The binder covered a largely helical surface of a DUF5655 domain-containing protein, where acidic and hydrophobic side chains lay together, with a strand, a loop and a pair of arginines nearby. It was an antibody Fv, numbered here sequentially along each chain. All structures were computed, and every effect on binding was a judgment drawn from a modelled interface rather than a measurement.

Target: MNICPKCERTLPHPNAWHYCRKVDLDSLFVGKSDEVVLIADTILAELIGWEGVSFSPTKNCVVFVRNKTFLVLKPLKNQVNLKFYLTEVCHEFPIVKSIPWNSKYENHIRLQREAEINAKVLRFIRDSYEIS

Starting binder: VH: QVQLQQSDAELVKPGASVKISCKASGYTYIVYVMHWVKQKPEQGLEWIGYIGLLSGYTKYNEKFKGKATLTADKSSSTAYMQLNSLTSEDSAVYFCKMRPFDYWGQGTTLTVSS VL: DIVMTQSQKFMSTSLGNRVSVTCKASQNIDFYLAWFQQKPGQSPKTLIYSYSRRHSGVPDRFTGSGSGTDFTLTINNVQSEDLAEYFCQQDQGFILTFGGGTKLEIK

Computed backbone of the complex, before any changes:
């Protein structure tokens, strides 16, 4: 386990690139519903144990990085927006948008309930992680 | 580095309640799920439930609903399990287990003796 | 509930040998499998997570493999300190179920 001495983020290896700024994770959830906090808690608890993963709270989002960013989680008042990357366009529910981005496709999922975090959603996120 | 320190062994009478603690140290974020697990000799391991530290959300194995109550204190990074209406069947070693990284506490032995 | 089955309750081997402990899930659990070691009177110690990833401080001689429903913990060059019970665990959806355990004896 490698920890940045400046921002205290957990890194996959020493000197890994990251958003080197200390941001309070709790601040992202001010004004957000309890369900949004639960969705975020579930995804964070699942993903931060994946090999080589770090996460960084930013002003509005939580960014998950392995070698590159593979998931962006944006908490809103009553929903959580997910953005992740696949090698081919995907129009399968629950993906609501799949648009070209560099040599990949940027995919969007909107979650309103924790129960919507199912095996399919987690497999999509895992696929994004595996190509990152 | 990450350590889960559980409260000391308990010897209690039937009908009493007990509250077991599990303090996480060496982990700088408040995002984890704390599982609780019961182990009796010859009966293997049983999952009791979990609590999400950030949200306070709890989920229980149906077998332990009404027996166990899970709580947490985010500011001290400590999870608690209260066991109610104790009987000899509750005598066991109880472990906390953190997700992520699958760290285990050292265990708390509960003995319910008349 | 997802049932985890370890068909061999006991295994016996000699120092330096290779042993394989198997675990079967009643349904596809993707990568959500962990292996842990437990010695008498001690707390469990996680060896493998995400079916094949070694936990911090675990020797290279412990390896995990498998996919979907069939998983194997392999211990190469068995050492005397490997005398323990070995359990598989799945945690899909943050619901835990455990294998019944495999006790390894070393002659």
């Amino acid at each position: 386990m490698n920890i940045c001495p400046k921002c205290e983020r957990t890194l996959p290896h020493p000197n890994a690139w990251h958003y080197c700024r200390k941001v309070d994770l709790d601040s992202l959830f001010v004004g957000k519903s309890d369900e949004v906090v639960l969705i975020a808690d579930t995804i964070l608890a699942e993903l931060i144990g994946w090999e080589g993963v770090s996460f960084s709270p930013t002003k509005n989002c939580v960014v998950f990085v392995r070698n590159k960013t593979f998931l962006v989680l944006k908490p809103l008042k009553n929903q959580v927006n997910l953005k992740f990357y696949l090698t081919e366009v995907c129009h399968e529910f629950p993906i609501v948008k799949s648009i070209p981005w560099n040599s990949k496709y940027e995919n969007h999922i909107r979650l309103q309930r924790e129960a919507e975090i199912n095996a399919k959603v987690l497999r999509f996120i895992r696929d994004s992680y595996e190509i990152s | 580095q990450v350590q889960l320190q559980q409260s000391d062994a308990e010897l209690v009478k039937p009908g009493a309640s007990v509250k077991i603690s599990c303090k996480a140290s060496g982990y700088t974020y408040i995002v984890y799920v704390m599982h609780w697990v019961k182990q009796k000799p010859e009966q293997g391991l049983e999952w009791i439930g979990y609590i999400g530290l950030l949200s306070g959300y709890t989920k229980y194995n149906e077998k332990f609903k009404g027996k166990a109550t899970l709580t947490a204190d985010k500011s001290s990074s400590t999870a608690y399990m209260q066991l109610n209406s104790l009987t000899s069947e509750d005598s066991a070693v109880y472990f906390c287990k953190m997700r992520p990284f699958d760290y285990w506490g050292q265990g708390t032995t509960l003995t319910v003796s008349s | 509930d997802i049932v985890m089955t370890q068909s061999q309750k006991f295994m016996s081997t000699s120092l330096g040998n290779r042993v394989s402990v198997t675990c079967k899930a009643s349904q596809n659990i993707d990568f959500y499998l962990a292996w842990f070691q437990q010695k008498p009177g001690q707390s469990p110690k996680t060896l493998i997570y995400s079916y094949s990833r070694r936990h911090s401080g675990v020797p290279d001689r412990f390896t995990g493999s498998g996919s979907g429903t069939d998983f194997t913990l392999t211990i190469n060059n068995v050492q005397s300190e490997d005398l323990a019970e070995y359990f598989c665990q799945q945690d899909q959806g943050f619901i835990l179920t455990f294998g019944g355990g495999t006790k390894l004896e070393i002659k």

Each design was compared with the parent, the best design up to that point.

## Design 1

The predicted effect of swapping heavy-chain Thr28 to Arg, Tyr29 to Met and Pro100 to Ile was strongly detrimental. The binder docked differently: position 29 left the target's Phe55 for Leu25, position 100 left its Ile48 for Leu44 and Ala45, and Arg28 found no stable partner. No single swap could be blamed, and the parent stayed.

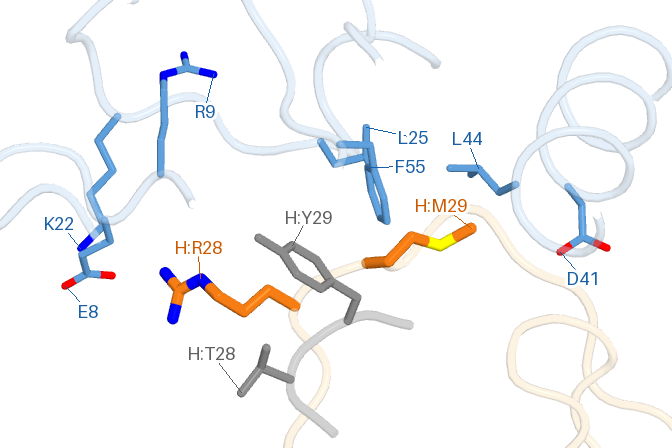
Heavy-chain Tyr29 to Met and Thr28 to Arg near target Glu8, Leu25 and Phe55, with old side chains gray, new ones orange and target residues blue. The close-ups each come from a single predicted structure, whose polar contacts are dashed; the text follows the consensus of the predictions, so the two can differ.

## Design 2

With heavy-chain Leu53 to Arg and Pro100 to Ser, plus light-chain Phe31 to Leu, the modelled interface became much weaker. Ser100 traded packing on target Ile48 for a hydrogen bond to the Ala45 backbone, while Arg53, like the leucine, only grazed target Asp41. Light-chain Leu31 lost the phenylalanine's contacts with target Trp50 and Arg126. The binder shifted, breaking light-chain Asp30's salt bridge to target Arg123.

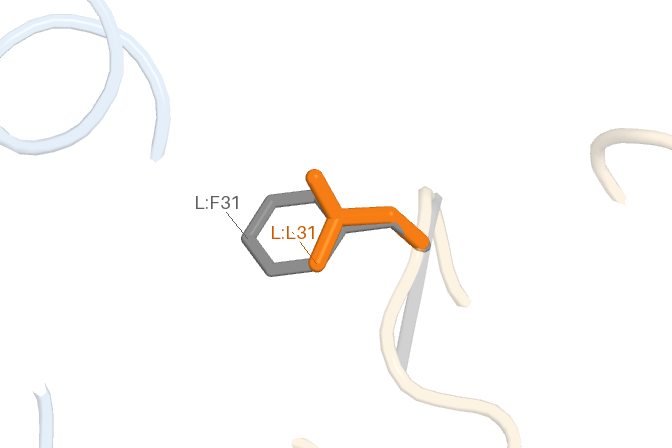
Light-chain Phe31 to Leu, with the old binder overlaid on the new pose and no target residue near enough to draw.

## Design 3

Changing heavy-chain Leu54 to Phe left the predicted hold neither tighter nor looser. The ring kept this CDR-H2 position against target Phe29, Val37 and Asp41 and also reached Leu25. The mostly hydrophobic patch apparently accepted either side chain, and the leucine was retained.

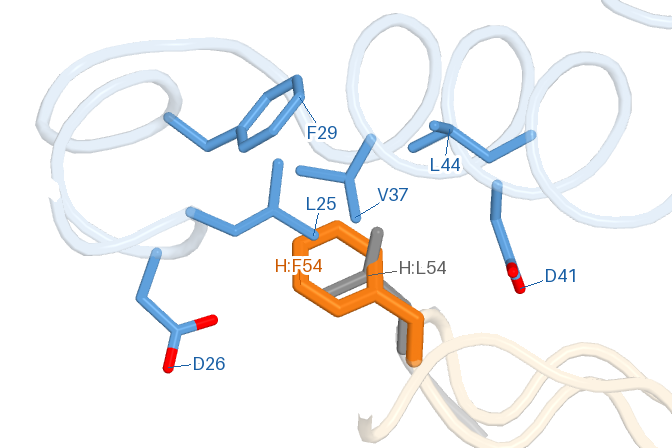
Heavy-chain Leu54 to Phe beside target Leu25, Phe29, Val37 and Asp41.

## Design 4

Heavy-chain Tyr29 to Ala and Tyr57 to Met, with light-chain Phe31 to Asp, were predicted to be highly unfavorable. No reliable placement of the binder emerged. The three rings had rested against target Phe55, Leu38 and the Trp50–Arg126 pair, respectively, so removing them together may have cost too much packing.

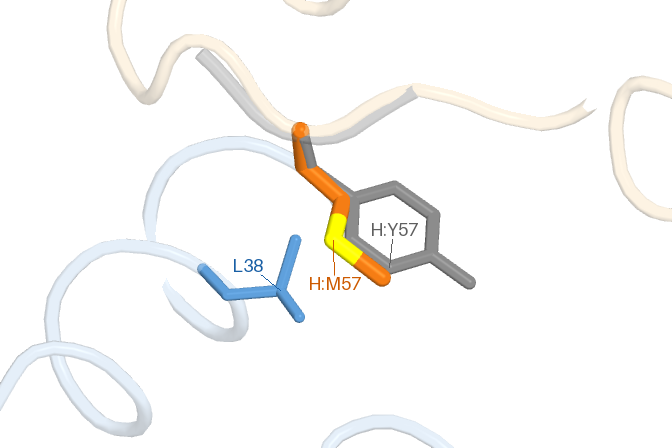
Heavy-chain Tyr57 to Met near target Leu38, with the variant overlaid on the parent's pose.

## Design 5

The computed effect of heavy-chain Tyr29 to Phe, Gly52 to Asp and Arg99 to Lys was severely detrimental. Again the binder's position was uncertain, leaving only the old contacts to reason from. Asp52 would have put a negative charge beside target Asp41, and Lys99 might not have reproduced the arginine's pairing with target Glu46.

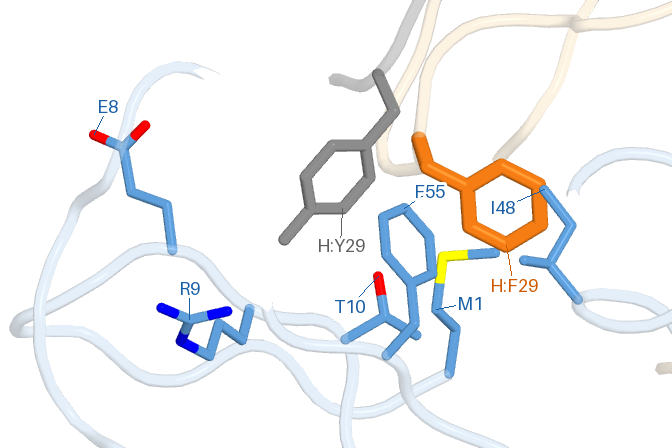
Heavy-chain Tyr29 to Phe near target Ile48 and Phe55, with the variant overlaid on the parent's pose.

## Design 6

Under heavy-chain Gly52 to Leu, the predicted interface became much stronger. Glycine had hardly reached target Asp41, whereas leucine packed against it. Heavy-chain Arg99 in CDR-H3 also gained hydrogen bonds to the backbone of target Ala45 and Glu46, although heavy-chain Ser55 lost touch with target Val37. Leucine probably filled a gap and seated the binder better along the helix. This design became the parent.

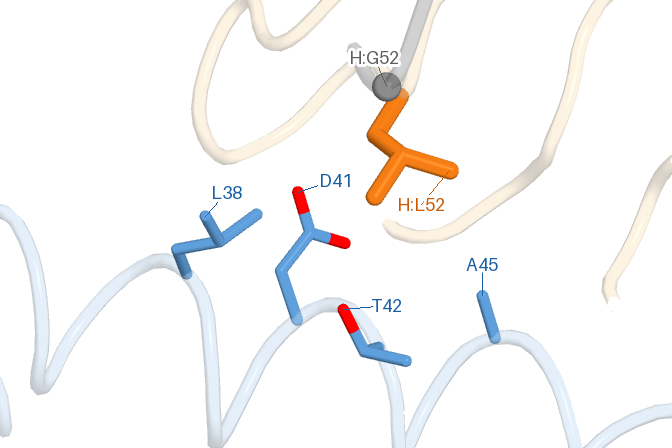
Heavy-chain Gly52 to Leu beside target Leu38, Asp41, Thr42 and Ala45.

## Design 7

Swapping light-chain Phe31 to Trp left the expected hold about the same. The larger CDR-L1 ring still lay against target Trp50 and Arg126 and added Arg123. Aromatic faces pair well with arginine, but phenylalanine seemed sufficient, and it stayed.

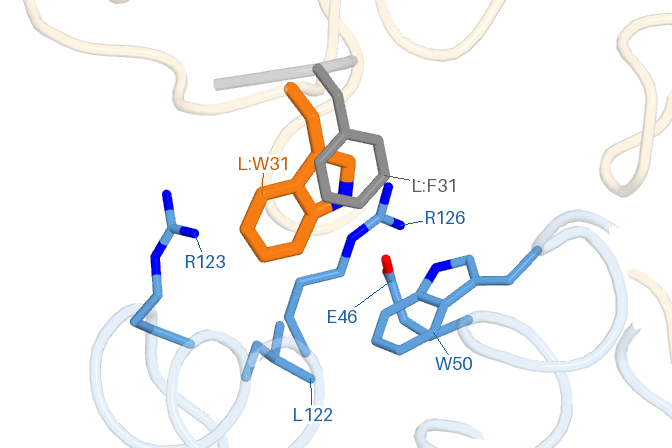
Light-chain Phe31 to Trp beside target Trp50, Arg123 and Arg126.

## Design 8

Heavy-chain Ile30 to Ala, with light-chain Phe31 to His and Tyr32 to Lys, had no clear predicted effect. His31 gave up target Trp50 but hydrogen-bonded to Arg126. Lys32 replaced the tyrosine's hydrogen bond and packing at target Glu46 with a salt bridge, while heavy-chain position 30 remained peripheral. The new polar contacts may simply have offset the lost packing, and none of the swaps was kept.

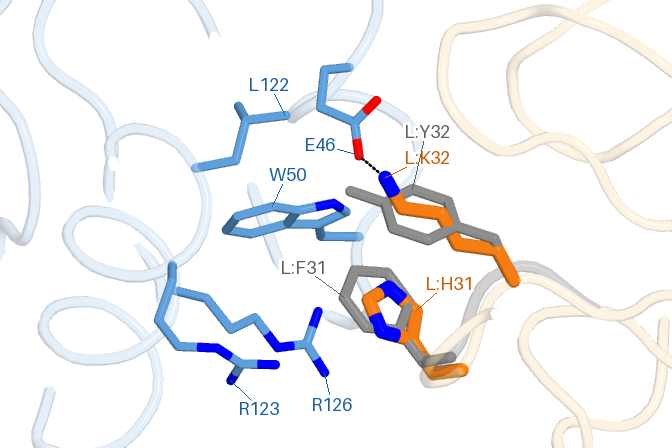
Light-chain Phe31 to His and Tyr32 to Lys near target Glu46, Trp50 and Arg126.

## Design 9

The modelled effect of heavy-chain Leu54 to Phe and Tyr57 to Ile, with light-chain Tyr49 to Ser, was neutral. In this parent Leu54 touched only target Asp41, and Phe54 added Leu25, Asp26 and Phe29. Ile57 still covered target Leu38, while framework Ser49 lost faint contacts with target Gly49 and Glu51. Elsewhere, heavy-chain Tyr29 left target Phe55 and light-chain Arg53 lost its salt bridge to target Glu51, perhaps cancelling any gain. The parent was unchanged.

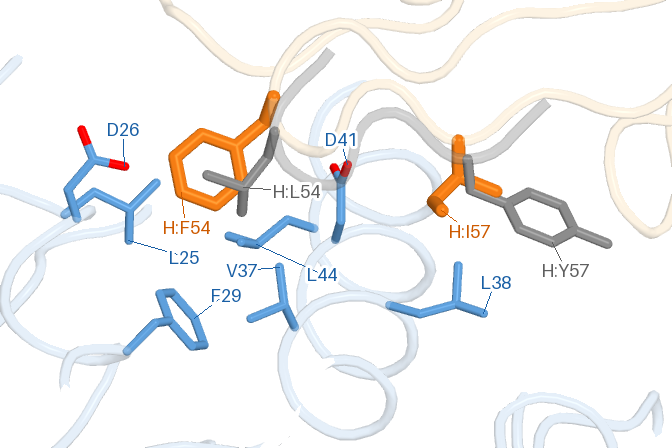
Heavy-chain Leu54 to Phe and Tyr57 to Ile near target Leu25, Phe29, Leu38 and Asp41.

## Design 10

With heavy-chain Leu54 to Asn and Ser55 to Lys, plus light-chain Tyr32 to Lys, the predicted interface became far weaker. The binder adopted another pose. Asn54 moved from target Asp41 to Asp26, Lys55 lost the serine's hydrogen bonds to Asp41, and light-chain Lys32 left target Glu46 for Glu114. Since Lys32 had been tolerated in design 8, suspicion fell mainly on the CDR-H2 swaps.

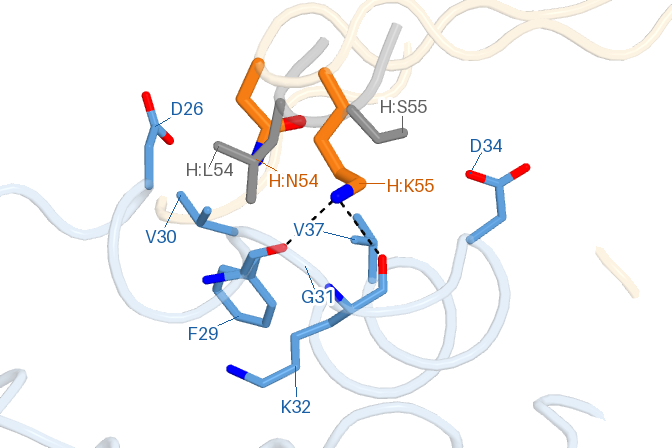
Heavy-chain Ser55 to Lys and Leu54 to Asn near target Asp26, Phe29, Lys32 and Val37, with the old binder overlaid on the new pose.

## Design 11

Changing heavy-chain Tyr27, heavy-chain Pro100 and light-chain Asp30 each to Leu loosened the computed hold. Leu100 preserved the packing on target Ile48, but Leu27 lost a marginal contact there. Uncharged Leu30 could not keep the salt bridge to target Arg123. Heavy-chain Arg99 also lost part of its grip on target Glu46, so lost polar contacts plausibly contributed.

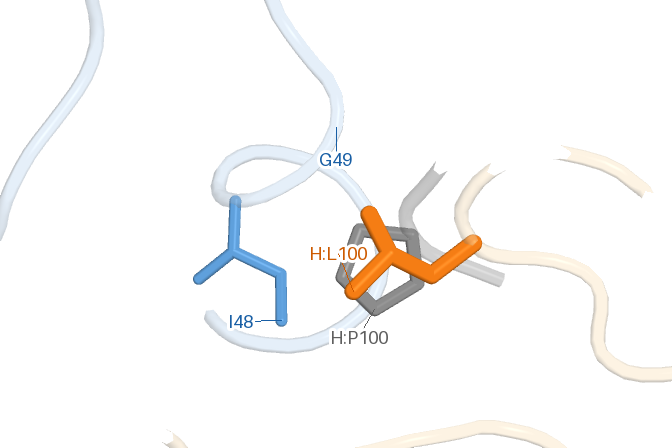
Heavy-chain Pro100 to Leu beside target Ile48 and Gly49.

## Design 12

Heavy-chain Tyr29 to Arg, with light-chain Tyr32 to Phe and Phe94 to Gly, was predicted to be very unfavorable. Arg29 still touched target Phe55. Phe32, lacking the hydroxyl that could bond to target Glu46, lay against Leu122 instead. Gly94 removed the CDR-L3 ring that had covered target Thr42, Ala45 and Glu46. Stripping two partners from Glu46 was a likely cause.

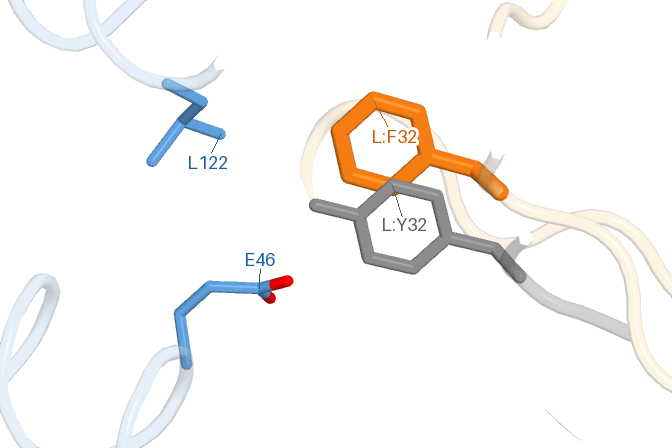
Light-chain Tyr32 to Phe near target Glu46 and Leu122.

## Design 13

The predicted effect of heavy-chain Leu52 to His was strongly detrimental. Histidine kept the packing on target Asp41, added a hydrogen bond to it and reached Thr42. Yet heavy-chain Arg99 lost its bonds to the backbone of target Ala45 and Glu46. The rigid, polar ring seemingly disturbed the fit by more than its new contacts repaid.

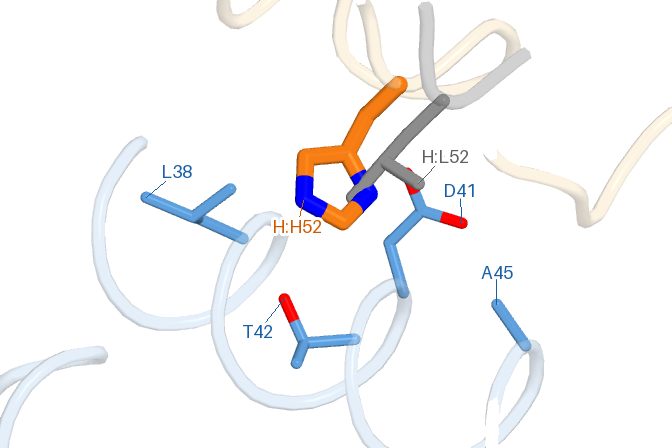
Heavy-chain Leu52 to His beside target Leu38, Asp41, Thr42 and Ala45.

## Design 14

Under heavy-chain Leu52 to Phe, the modelled interface became weaker. The ring spread beyond target Asp41 to Leu38 and Thr42, but heavy-chain Arg99 again lost both backbone bonds, along with its packing on target Glu46. With a polar and a nonpolar ring both falling short of leucine, shape appeared to matter here. Leu52 stayed.

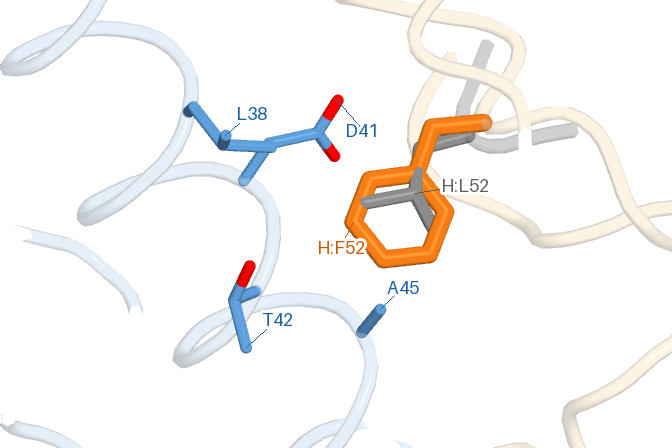
Heavy-chain Leu52 to Phe beside target Leu38, Asp41, Thr42 and Ala45.

## Design 15

Swapping heavy-chain Tyr29 to Asn, Leu54 to Phe and Thr58 to Ala tightened the predicted hold. Asn29 kept the contact with target Phe55, and position 58 had no lasting target contact before or after. Phe54 extended from target Asp41 across Leu25, Asp26, Phe29 and Val37. That was the most visible change, but Phe54 had brought no gain in designs 3 and 9, so it could not take sole credit. All three swaps were kept.

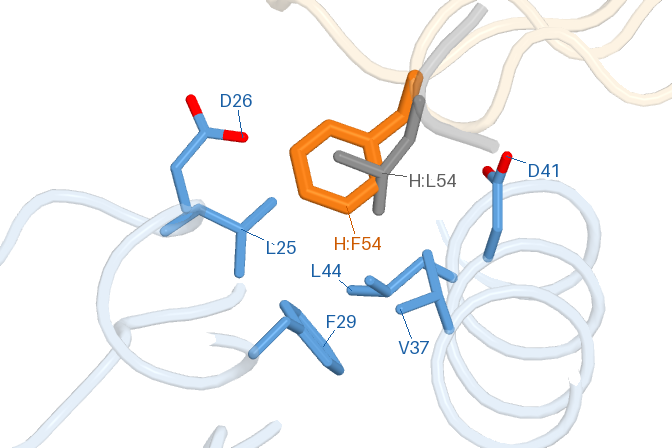
Heavy-chain Leu54 to Phe beside target Leu25, Asp26, Phe29, Val37 and Asp41.

## The resulting binder

Design 15 was the best overall, with a confidently modelled interface and much better predicted binding than the start. It carried heavy-chain Asn29, Leu52, Phe54 and Ala58, with the light chain unchanged.

Final binder: VH: QVQLQQSDAELVKPGASVKISCKASGYTNIVYVMHWVKQKPEQGLEWIGYILLFSGYAKYNEKFKGKATLTADKSSSTAYMQLNSLTSEDSAVYFCKMRPFDYWGQGTTLTVSS VL: DIVMTQSQKFMSTSLGNRVSVTCKASQNIDFYLAWFQQKPGQSPKTLIYSYSRRHSGVPDRFTGSGSGTDFTLTINNVQSEDLAEYFCQQDQGFILTFGGGTKLEIK

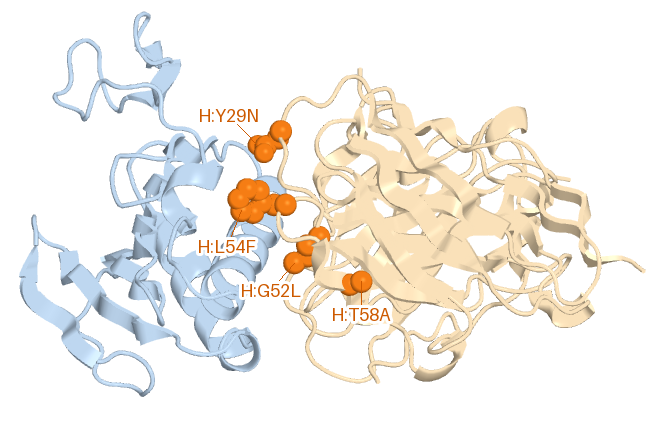
The whole final complex, with the target pale blue, the binder pale orange and side chains that differ from the start as orange spheres.

## What the target wanted

The predictions favored a close fit along the target helix from Asp41 to Ile48. At Asp41, that meant a medium-sized aliphatic side chain at heavy-chain 52, where leucine gave the only gain traceable to one swap, and a small hydrogen-bonding one, Ser55. Target Glu46 was held by positively charged heavy-chain Arg99, the hydrogen-bond donor light-chain Tyr32 and the ring of light-chain Phe94, though these were only ever changed alongside other residues.

Around that core, the favored designs placed hydrophobic heavy-chain residues at 54 over target Leu25 and Phe29, at 57 on target Leu38 and at 100 on target Ile48. A ring at light-chain 31 suited target Trp50 and Arg126. Complementary charges lined the edges, pairing light-chain Asp30 with target Arg123, light-chain Arg53 with target Glu51 and, in the final model, heavy-chain Lys74 with target Asp26.

The predictions argued against histidine or phenylalanine at heavy-chain 52 and, less directly, against removing several rings together or giving up the partners of target Asp41, Glu46 and Arg123. Extra contacts were no advantage when they came at the expense of heavy-chain Arg99's bonds to the target backbone.